The target was a replication protein from Gammaproteobacteria.

Target sequence: MMTEVNTQRTVLPISDAAFNNRVAMKQAYSKLSFQKRPTVLLTLTVKEPKGDHGNWLVSDELFIQKANLLLRWINAELYGRKFKKKEAGLTGFGCLEKQANQQPHTHLAITTRLAPKTIKKMKNALYQKIKKINLFEADGVDFQVIGGSDSDFWRVGAYIAKEGRMVTLGPDGII

Starting minibinder sequence: MSKKKLTDEEKKELVDIALDLAEKSDDSEGLAKRVLEKAEEVFGPDKDKELIKQIINFALAVFKLMKQ

Backbone model:
């Protein structure tokens, strides 16, 4: 339990910055989402550890490496194996964060313009390829087609805005 | 002291500055410098340094996204 003296000093300078920064970042992400009008919100989640290995934490670097492997397979399915030479591929923005269990977790708003047929192909490829990567929780992956209204874009941006690290998706993957 | 913090309205203005500069910039190192310089020009130095770092990183990410 904090002492009354320590509580008074701690309250003045530190707590306000954390809350105000979240509001500012929600505005930033929402404005970006309005501008870029993403088509898909993709969520990738680390598999819960089982048995005696329940305290093993996945590093952000390993998570990004495996997410990039998955995205490379999806890009190859959508655009062909030579998609990087063609300067093709999925683009987007998102946030890399920690879940309550301290495992990494990401939401990606895909900004690539995708026809409905291609969105369906992407979803199918995602669910087939994610099974090949042991790190990810297949039941924890989420694929949402974003509606076209301004409020949908606002909500997507505000939803992604977390205290974690902003990431972008481009030809070289998530960075 | 309250001099170290931006008001809520100033924070909204900072986001707009960052987006505008990200759209206009030709290089990432220059962008980070311009966001910092503009924030200090408009709001004064030494205010909300941690938020400004977050907003610079946001601007850099927007820059990357726009160049694709």
């Amino acid at each position: 339990m904090m002492t009354e003296v320590n509580t008074q000093r701690t309250v003045l300078p530190i707590s306000d910055a954390a809350f105000n920064n979240r509001v500012a970042m929600k505005q930033a992400y929402s404005k970006l989402s309005f501008q870029k009008r993403p088509t898909v919100l993709l969520t990738l989640t680390v598999k819960e550890p089982k048995g005696d290995h329940g305290n093993w934490l996945v590093s952000d670097e390993l998570f990004i490496q495996k997410a990039n492997l998955l995205l490379r397979w999806i890009n190859a399915e959508l655009y062909g194996r030579k998609f990087k030479k063609k300067e093709a591929g999925l683009t987007g923005f998102g946030c890399l964060e920690k879940q309550a269990n301290q495992q990494p977790h990401t939401h990606l708003a895909i900004t690539t313009r995708l026809a409905p047929k291609t969105i369906k192909k992407m979803k199918n490829a995602l669910y087939q390829k994610i099974k090949k990567i042991n790190l990810f929780e297949a039941d924890g992956v989420d694929f949402q087609v974003i509606g076209g209204s301004d409020s949908d874009f606002w909500r997507v941006g505000a939803y992604i805005a977390k205290e974690g690290r902003m990431v972008t998706l481009g030809p070289d993957g998530i960075i | 002291m309250s001099k170290k913090k931006l008001t809520d309205e100033e924070k909204k203005e900072l986001v707009d500055i960052a987006l505008d500069l990200a759209e206009k910039s030709d290089d990432s190192e220059g962008l980070a410098k311009r966001v910092l310089e503009k924030a200090e020009e408009v709001f004064g130095p030494d205010k909300d340094k941690e938020l400004i770092k977050q907003i610079i990183n946001f601007a850099l990410a927007v820059f990357k996204l726009m160049k694709q």

All structures here were computed rather than measured, so every effect on binding is a prediction.

## Variant 1: Gln68

Compared with the starting design, the first template, the binder carrying glutamine 68 to lysine showed essentially no change in predicted affinity. At the binder's tip, glutamine had rested against target Thr91 and Pro171, whereas lysine found no lasting partner. Those contacts apparently mattered little, and the template was unchanged.

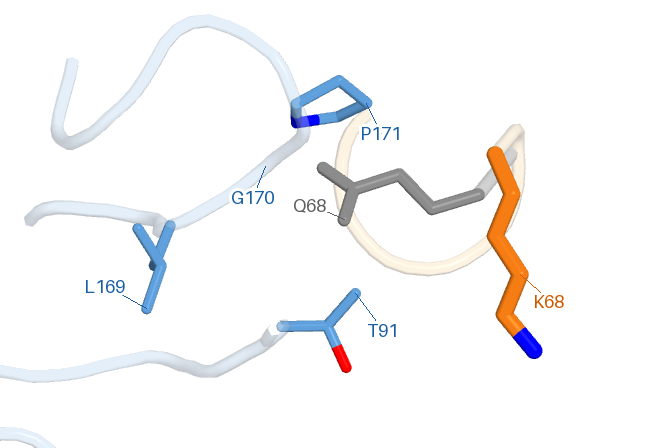
Glutamine 68 to lysine near target Thr91 and Pro171, with the old side chain gray, the new one orange and target residues blue. Throughout, dashed lines are the polar contacts of just the one model drawn; only those that persist from model to model count as bonds in the text.

## Variant 2: Leu51

Leucine 51 was changed to tyrosine, and predicted binding stayed about the same. The larger ring, in helix 3, kept leucine's contacts with target Asn21 and Ala24 and also reached Met25. Elsewhere, binder Lys11 and Met66 gained contacts while Lys64 lost its hold on target Ile175. The site seemed to accept bulk without rewarding it, and leucine stayed.

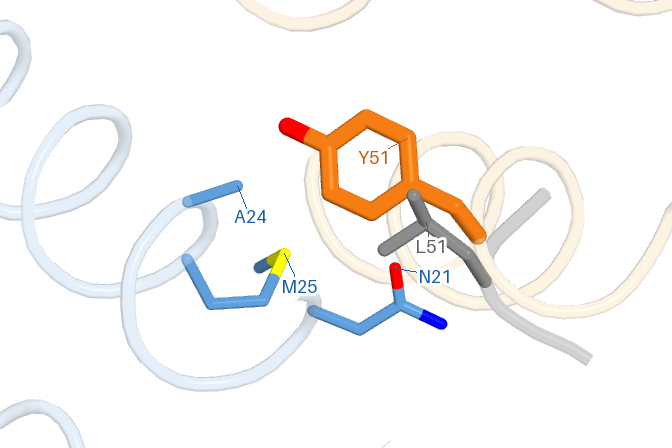
Leucine 51 to tyrosine beside target Asn21, Ala24 and Met25.

## Variant 3: Asp16

Substituting aspartate 16 to serine greatly worsened predicted binding. The aspartate, in helix 1, had formed a salt bridge with target Lys31, which a short, neutral serine cannot do. The variant could not be placed reliably on the target, suggesting that this charge pair helped position the helix. Aspartate was retained.

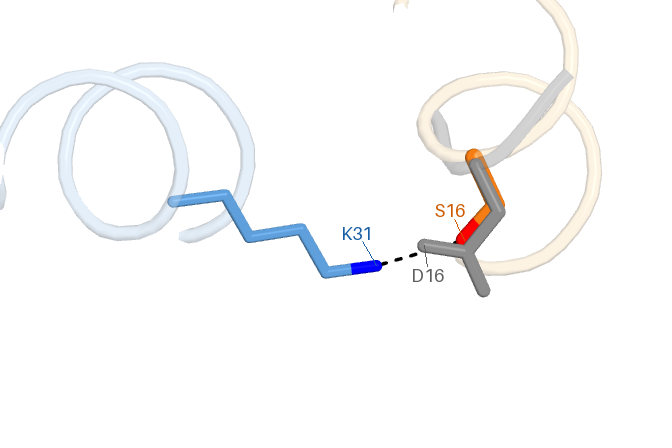
Aspartate 16 to serine near target Lys31.

## Variant 4: Leu19

For predicted binding, leucine 19 to glutamine was strongly detrimental. Leucine, in helix 1, had lain against target Lys31, whose long hydrocarbon stem offers a nonpolar surface. A polar amide probably suited that surface poorly, although no dependable complex emerged to confirm this. The substitution was dropped.

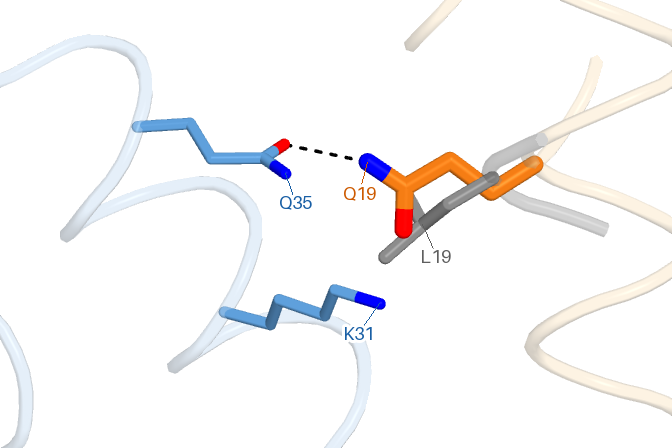
Leucine 19 to glutamine near target Lys31 and Gln35.

## Variant 5: Leu65

Relative to the template, the binder carrying leucine 65 to lysine showed a large loss of predicted affinity. Leucine, late in helix 3, had nestled among target Leu32, Lys36, Gly92 and Phe93. With lysine, the binder's placement became uncertain, perhaps because a positive charge was unwelcome so near nonpolar groups and the target's own lysine. The template stood.

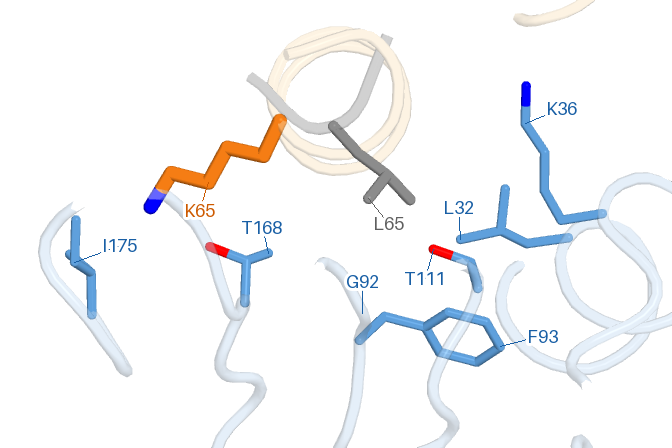
Leucine 65 to lysine among target Leu32, Lys36, Gly92 and Phe93.

## Variant 6: Glu50

Glutamate 50 was changed to aspartate, and the predicted outcome was an improvement. This shortened a helix 3 side chain while preserving its charge. Neither residue touched the target consistently, so the contacts did not explain the gain. The variant became the template.

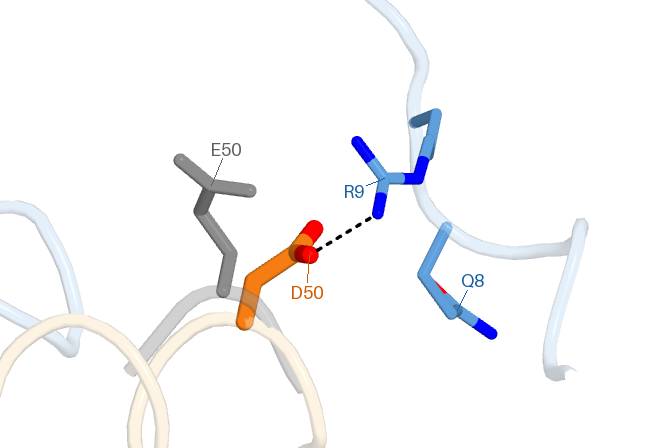
Glutamate 50 to aspartate, with target Gln8 and Arg9.

## Variant 7: Ala61

Next came alanine 61 to lysine, which improved predicted binding. Alanine, in helix 3, had simply touched Met166 on a target strand. Lysine preserved that contact and added a hydrogen bond to the Met166 backbone. Its length and terminal amine plausibly let it reach a polar partner unavailable to a methyl group. Lys61 joined Asp50 in the template.

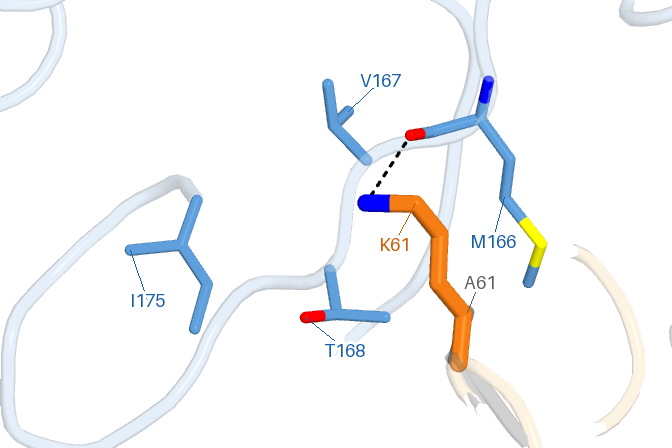
Alanine 61 to lysine beside target Met166, Val167, Thr168 and Ile175.

## Variant 8: Lys11

Lysine 11 to glutamate was predicted to be highly detrimental. Lysine, in helix 1, had only grazed target Ala24, while glutamate contacted Ala24 and formed a salt bridge with target Arg22. Binder Phe58 also gained target Met25, but binder Asp8 and Val15 lost target Val23 and Gln27, respectively. The new charge pair may have come at the expense of the helix's fit, and it was not kept.

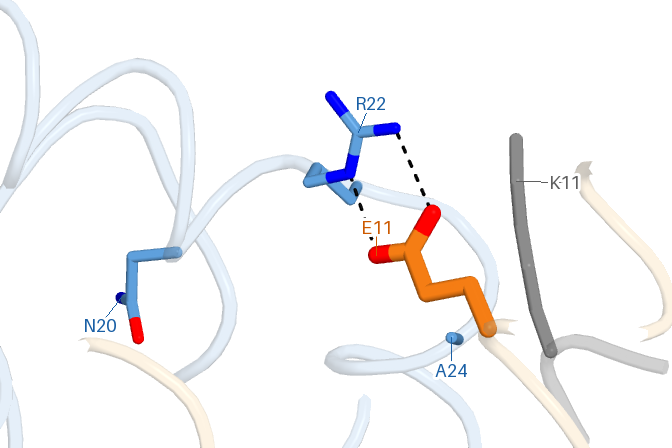
Lysine 11 to glutamate near target Asn20, Arg22 and Ala24.

## Variant 9: Leu19

Against the template, the binder carrying leucine 19 to arginine showed a steep fall in predicted affinity. No trustworthy arrangement replaced the one in which leucine leaned on target Lys31. Like glutamine, arginine put a polar group where nonpolar contact seemed necessary, and its charge may also have repelled Lys31. Leucine remained.

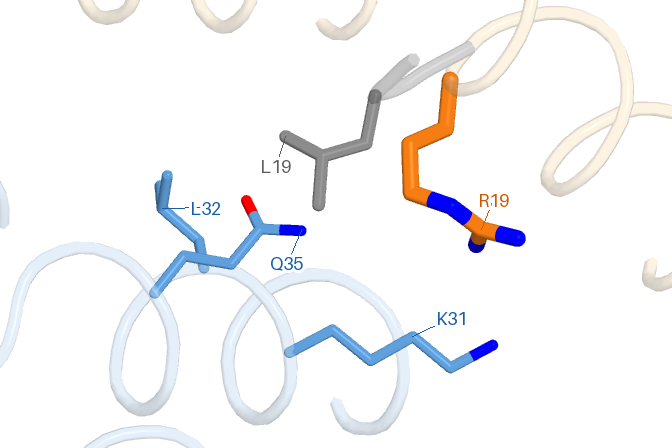
Leucine 19 to arginine near target Lys31, Leu32 and Gln35.

## Variant 10: Lys11

Lysine 11 was changed to threonine, and predicted binding improved. Where lysine had brushed target Ala24, threonine settled against both Val23 and Ala24. Binder Leu19 gained target Ala28 and Leu32, and the salt bridge to target Lys31 passed from binder Asp16 to Asp20. A compact, neutral residue may have let helix 1 seat better than either lysine or glutamate did. Thr11 entered the template.

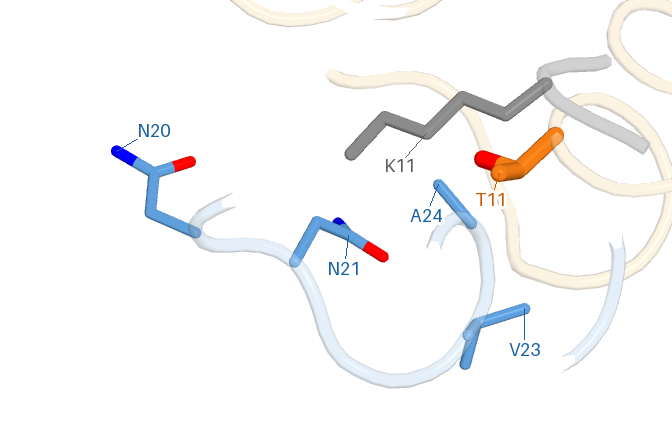
Lysine 11 to threonine beside target Asn21, Val23 and Ala24.

## Variant 11: Leu65

Substituting leucine 65 to valine sharply worsened predicted binding. In this template, leucine touched target Gly92 and Phe93. Valine met target Leu32, Lys36, Phe93 and Thr168, with a backbone hydrogen bond to Lys36, but the whole binder shifted. Despite other new contacts, binder Asp8 and Thr11 lost target Val23, and Thr11 also lost Ala24. The shorter side chain may have fitted only by unseating helix 1, and it was set aside.

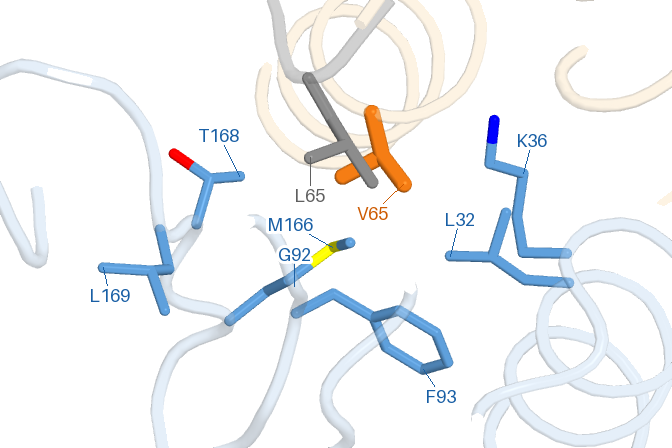
Leucine 65 to valine among target Leu32, Lys36, Gly92, Phe93 and Thr168.

## Variant 12: Leu65

For predicted binding, leucine 65 to histidine was beneficial. Histidine left leucine's partners, target Gly92 and Phe93, for Thr168 and Ile175, while binder Met66 took up contacts with target Leu32, Phe93 and Thr168. Binder Asn57 and Gln68 lost target Ile14 and Pro171, respectively. A flat, largely uncharged ring perhaps allowed a division of the surface with Met66 that lysine and valine did not. His65 was carried forward.

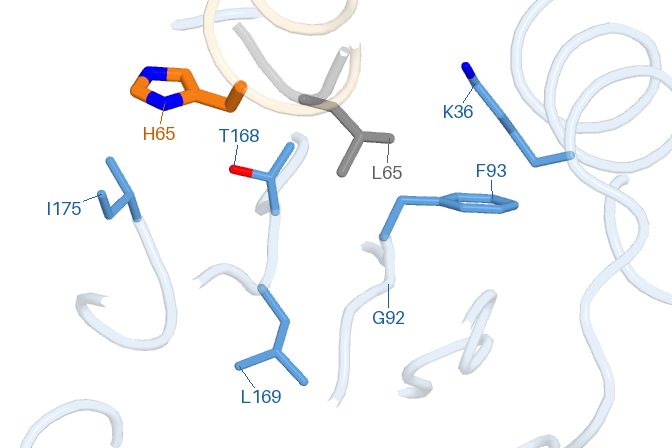
Leucine 65 to histidine near target Gly92, Phe93, Thr168 and Ile175.

## Variant 13: Asp20

In comparison to the template, the binder carrying aspartate 20 to glutamate had about the same predicted affinity. Aspartate, in helix 1, had a salt bridge to target Lys31 and a hydrogen bond to target Gln35. Glutamate kept the bridge and traded the hydrogen bond for packing against Lys31. Charge seemed to matter more than length, and aspartate stayed.

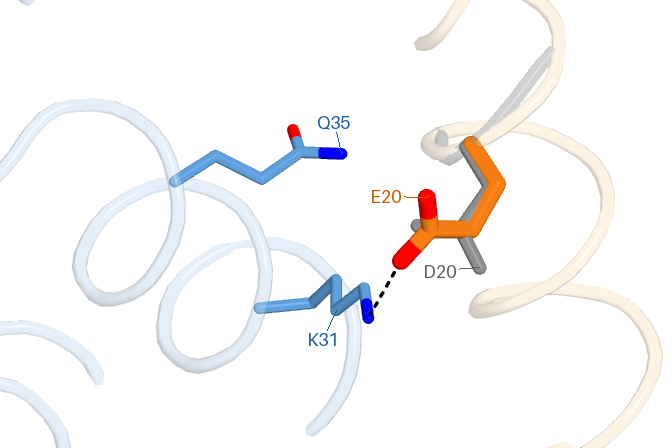
Aspartate 20 to glutamate near target Lys31 and Gln35, with the old binder overlaid on the new pose.

## Variant 14: Leu19

Leucine 19 was changed to lysine, and the predicted outcome was a severe decline. Leucine by now lay against target Ala28, Lys31 and Leu32, with a backbone hydrogen bond to Gln35. Lysine, like glutamine and arginine, left the binder without a credible position, again suggesting that this patch needed a nonpolar partner. The template was kept.

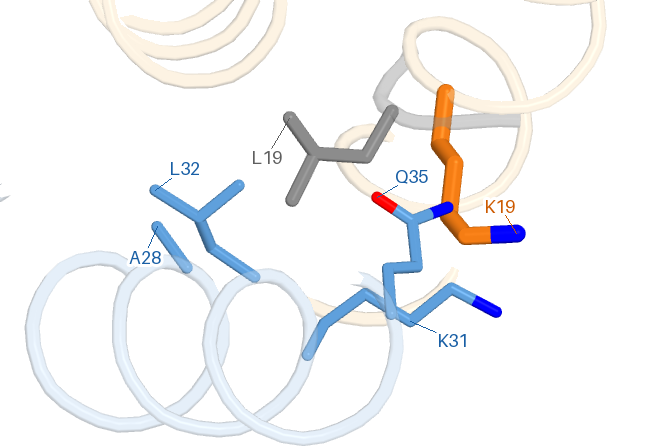
Leucine 19 to lysine near target Ala28, Lys31, Leu32 and Gln35, with the variant overlaid on the template's pose.

## Variant 15: Lys12

Substituting lysine 12 to glycine made predicted binding much worse. Lysine, in helix 1, had lain along target Val23 and Gln27, whereas glycine only skimmed Gln27 and Lys31. Binder Asp8, Val15 and Asp16 made new contacts, including Asp16's restored salt bridge to target Lys31, but binder Thr11 lost target Val23, and Val15 lost Ala24 and Gln27. Glycine probably cost both packing surface and helix stability, and lysine was retained.

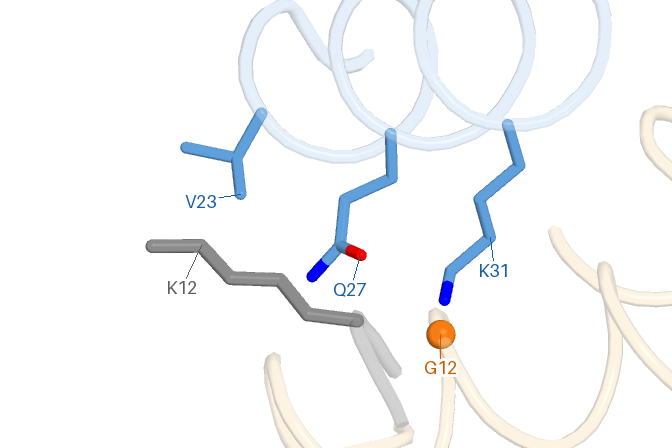
Lysine 12 to glycine near target Val23, Gln27 and Lys31.

## What the predictions favored

The best design was variant 12, combining lysine 11 to threonine, glutamate 50 to aspartate, alanine 61 to lysine and leucine 65 to histidine. It was predicted to bind far better than the starting design, with a confidently modeled interface.

Final sequence: MSKKKLTDEETKELVDIALDLAEKSDDSEGLAKRVLEKAEEVFGPDKDKDLIKQIINFALKVFKHMKQ

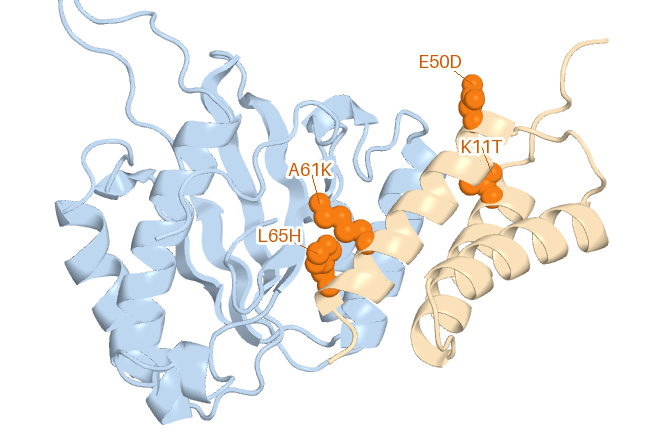
The final complex, with the target pale blue, the binder pale orange and side chains that differ from the start as orange spheres.

On binder helix 1, the predictions favored compact, neutral Thr11 against target Val23 and Ala24, Lys12's long side chain along Val23 and Gln27, and nonpolar Leu19 against Ala28, Lys31 and Leu32. They also favored acidic residues near target Lys31: aspartate at binder position 16, and either aspartate or glutamate at 20.

On helix 3, they favored Lys61, which finally hydrogen-bonded to the backbone of target Met166 and Ile175 despite the like charge of nearby Arg165, and the His65 ring against target Thr168 and Ile175. Binder Phe58, Val62 and Met66 supplied nonpolar contact around target Leu32, though none was varied. Asp50 was preferred for no evident reason, while positions 51 and 68 tolerated the substitutions tried.

The predictions argued against polar or charged residues at binder position 19, glutamate at 11, glycine at 12, serine at 16, and lysine or valine at 65. A new salt bridge or extra local contact was no assurance of better predicted binding when helix 1 lost contacts elsewhere.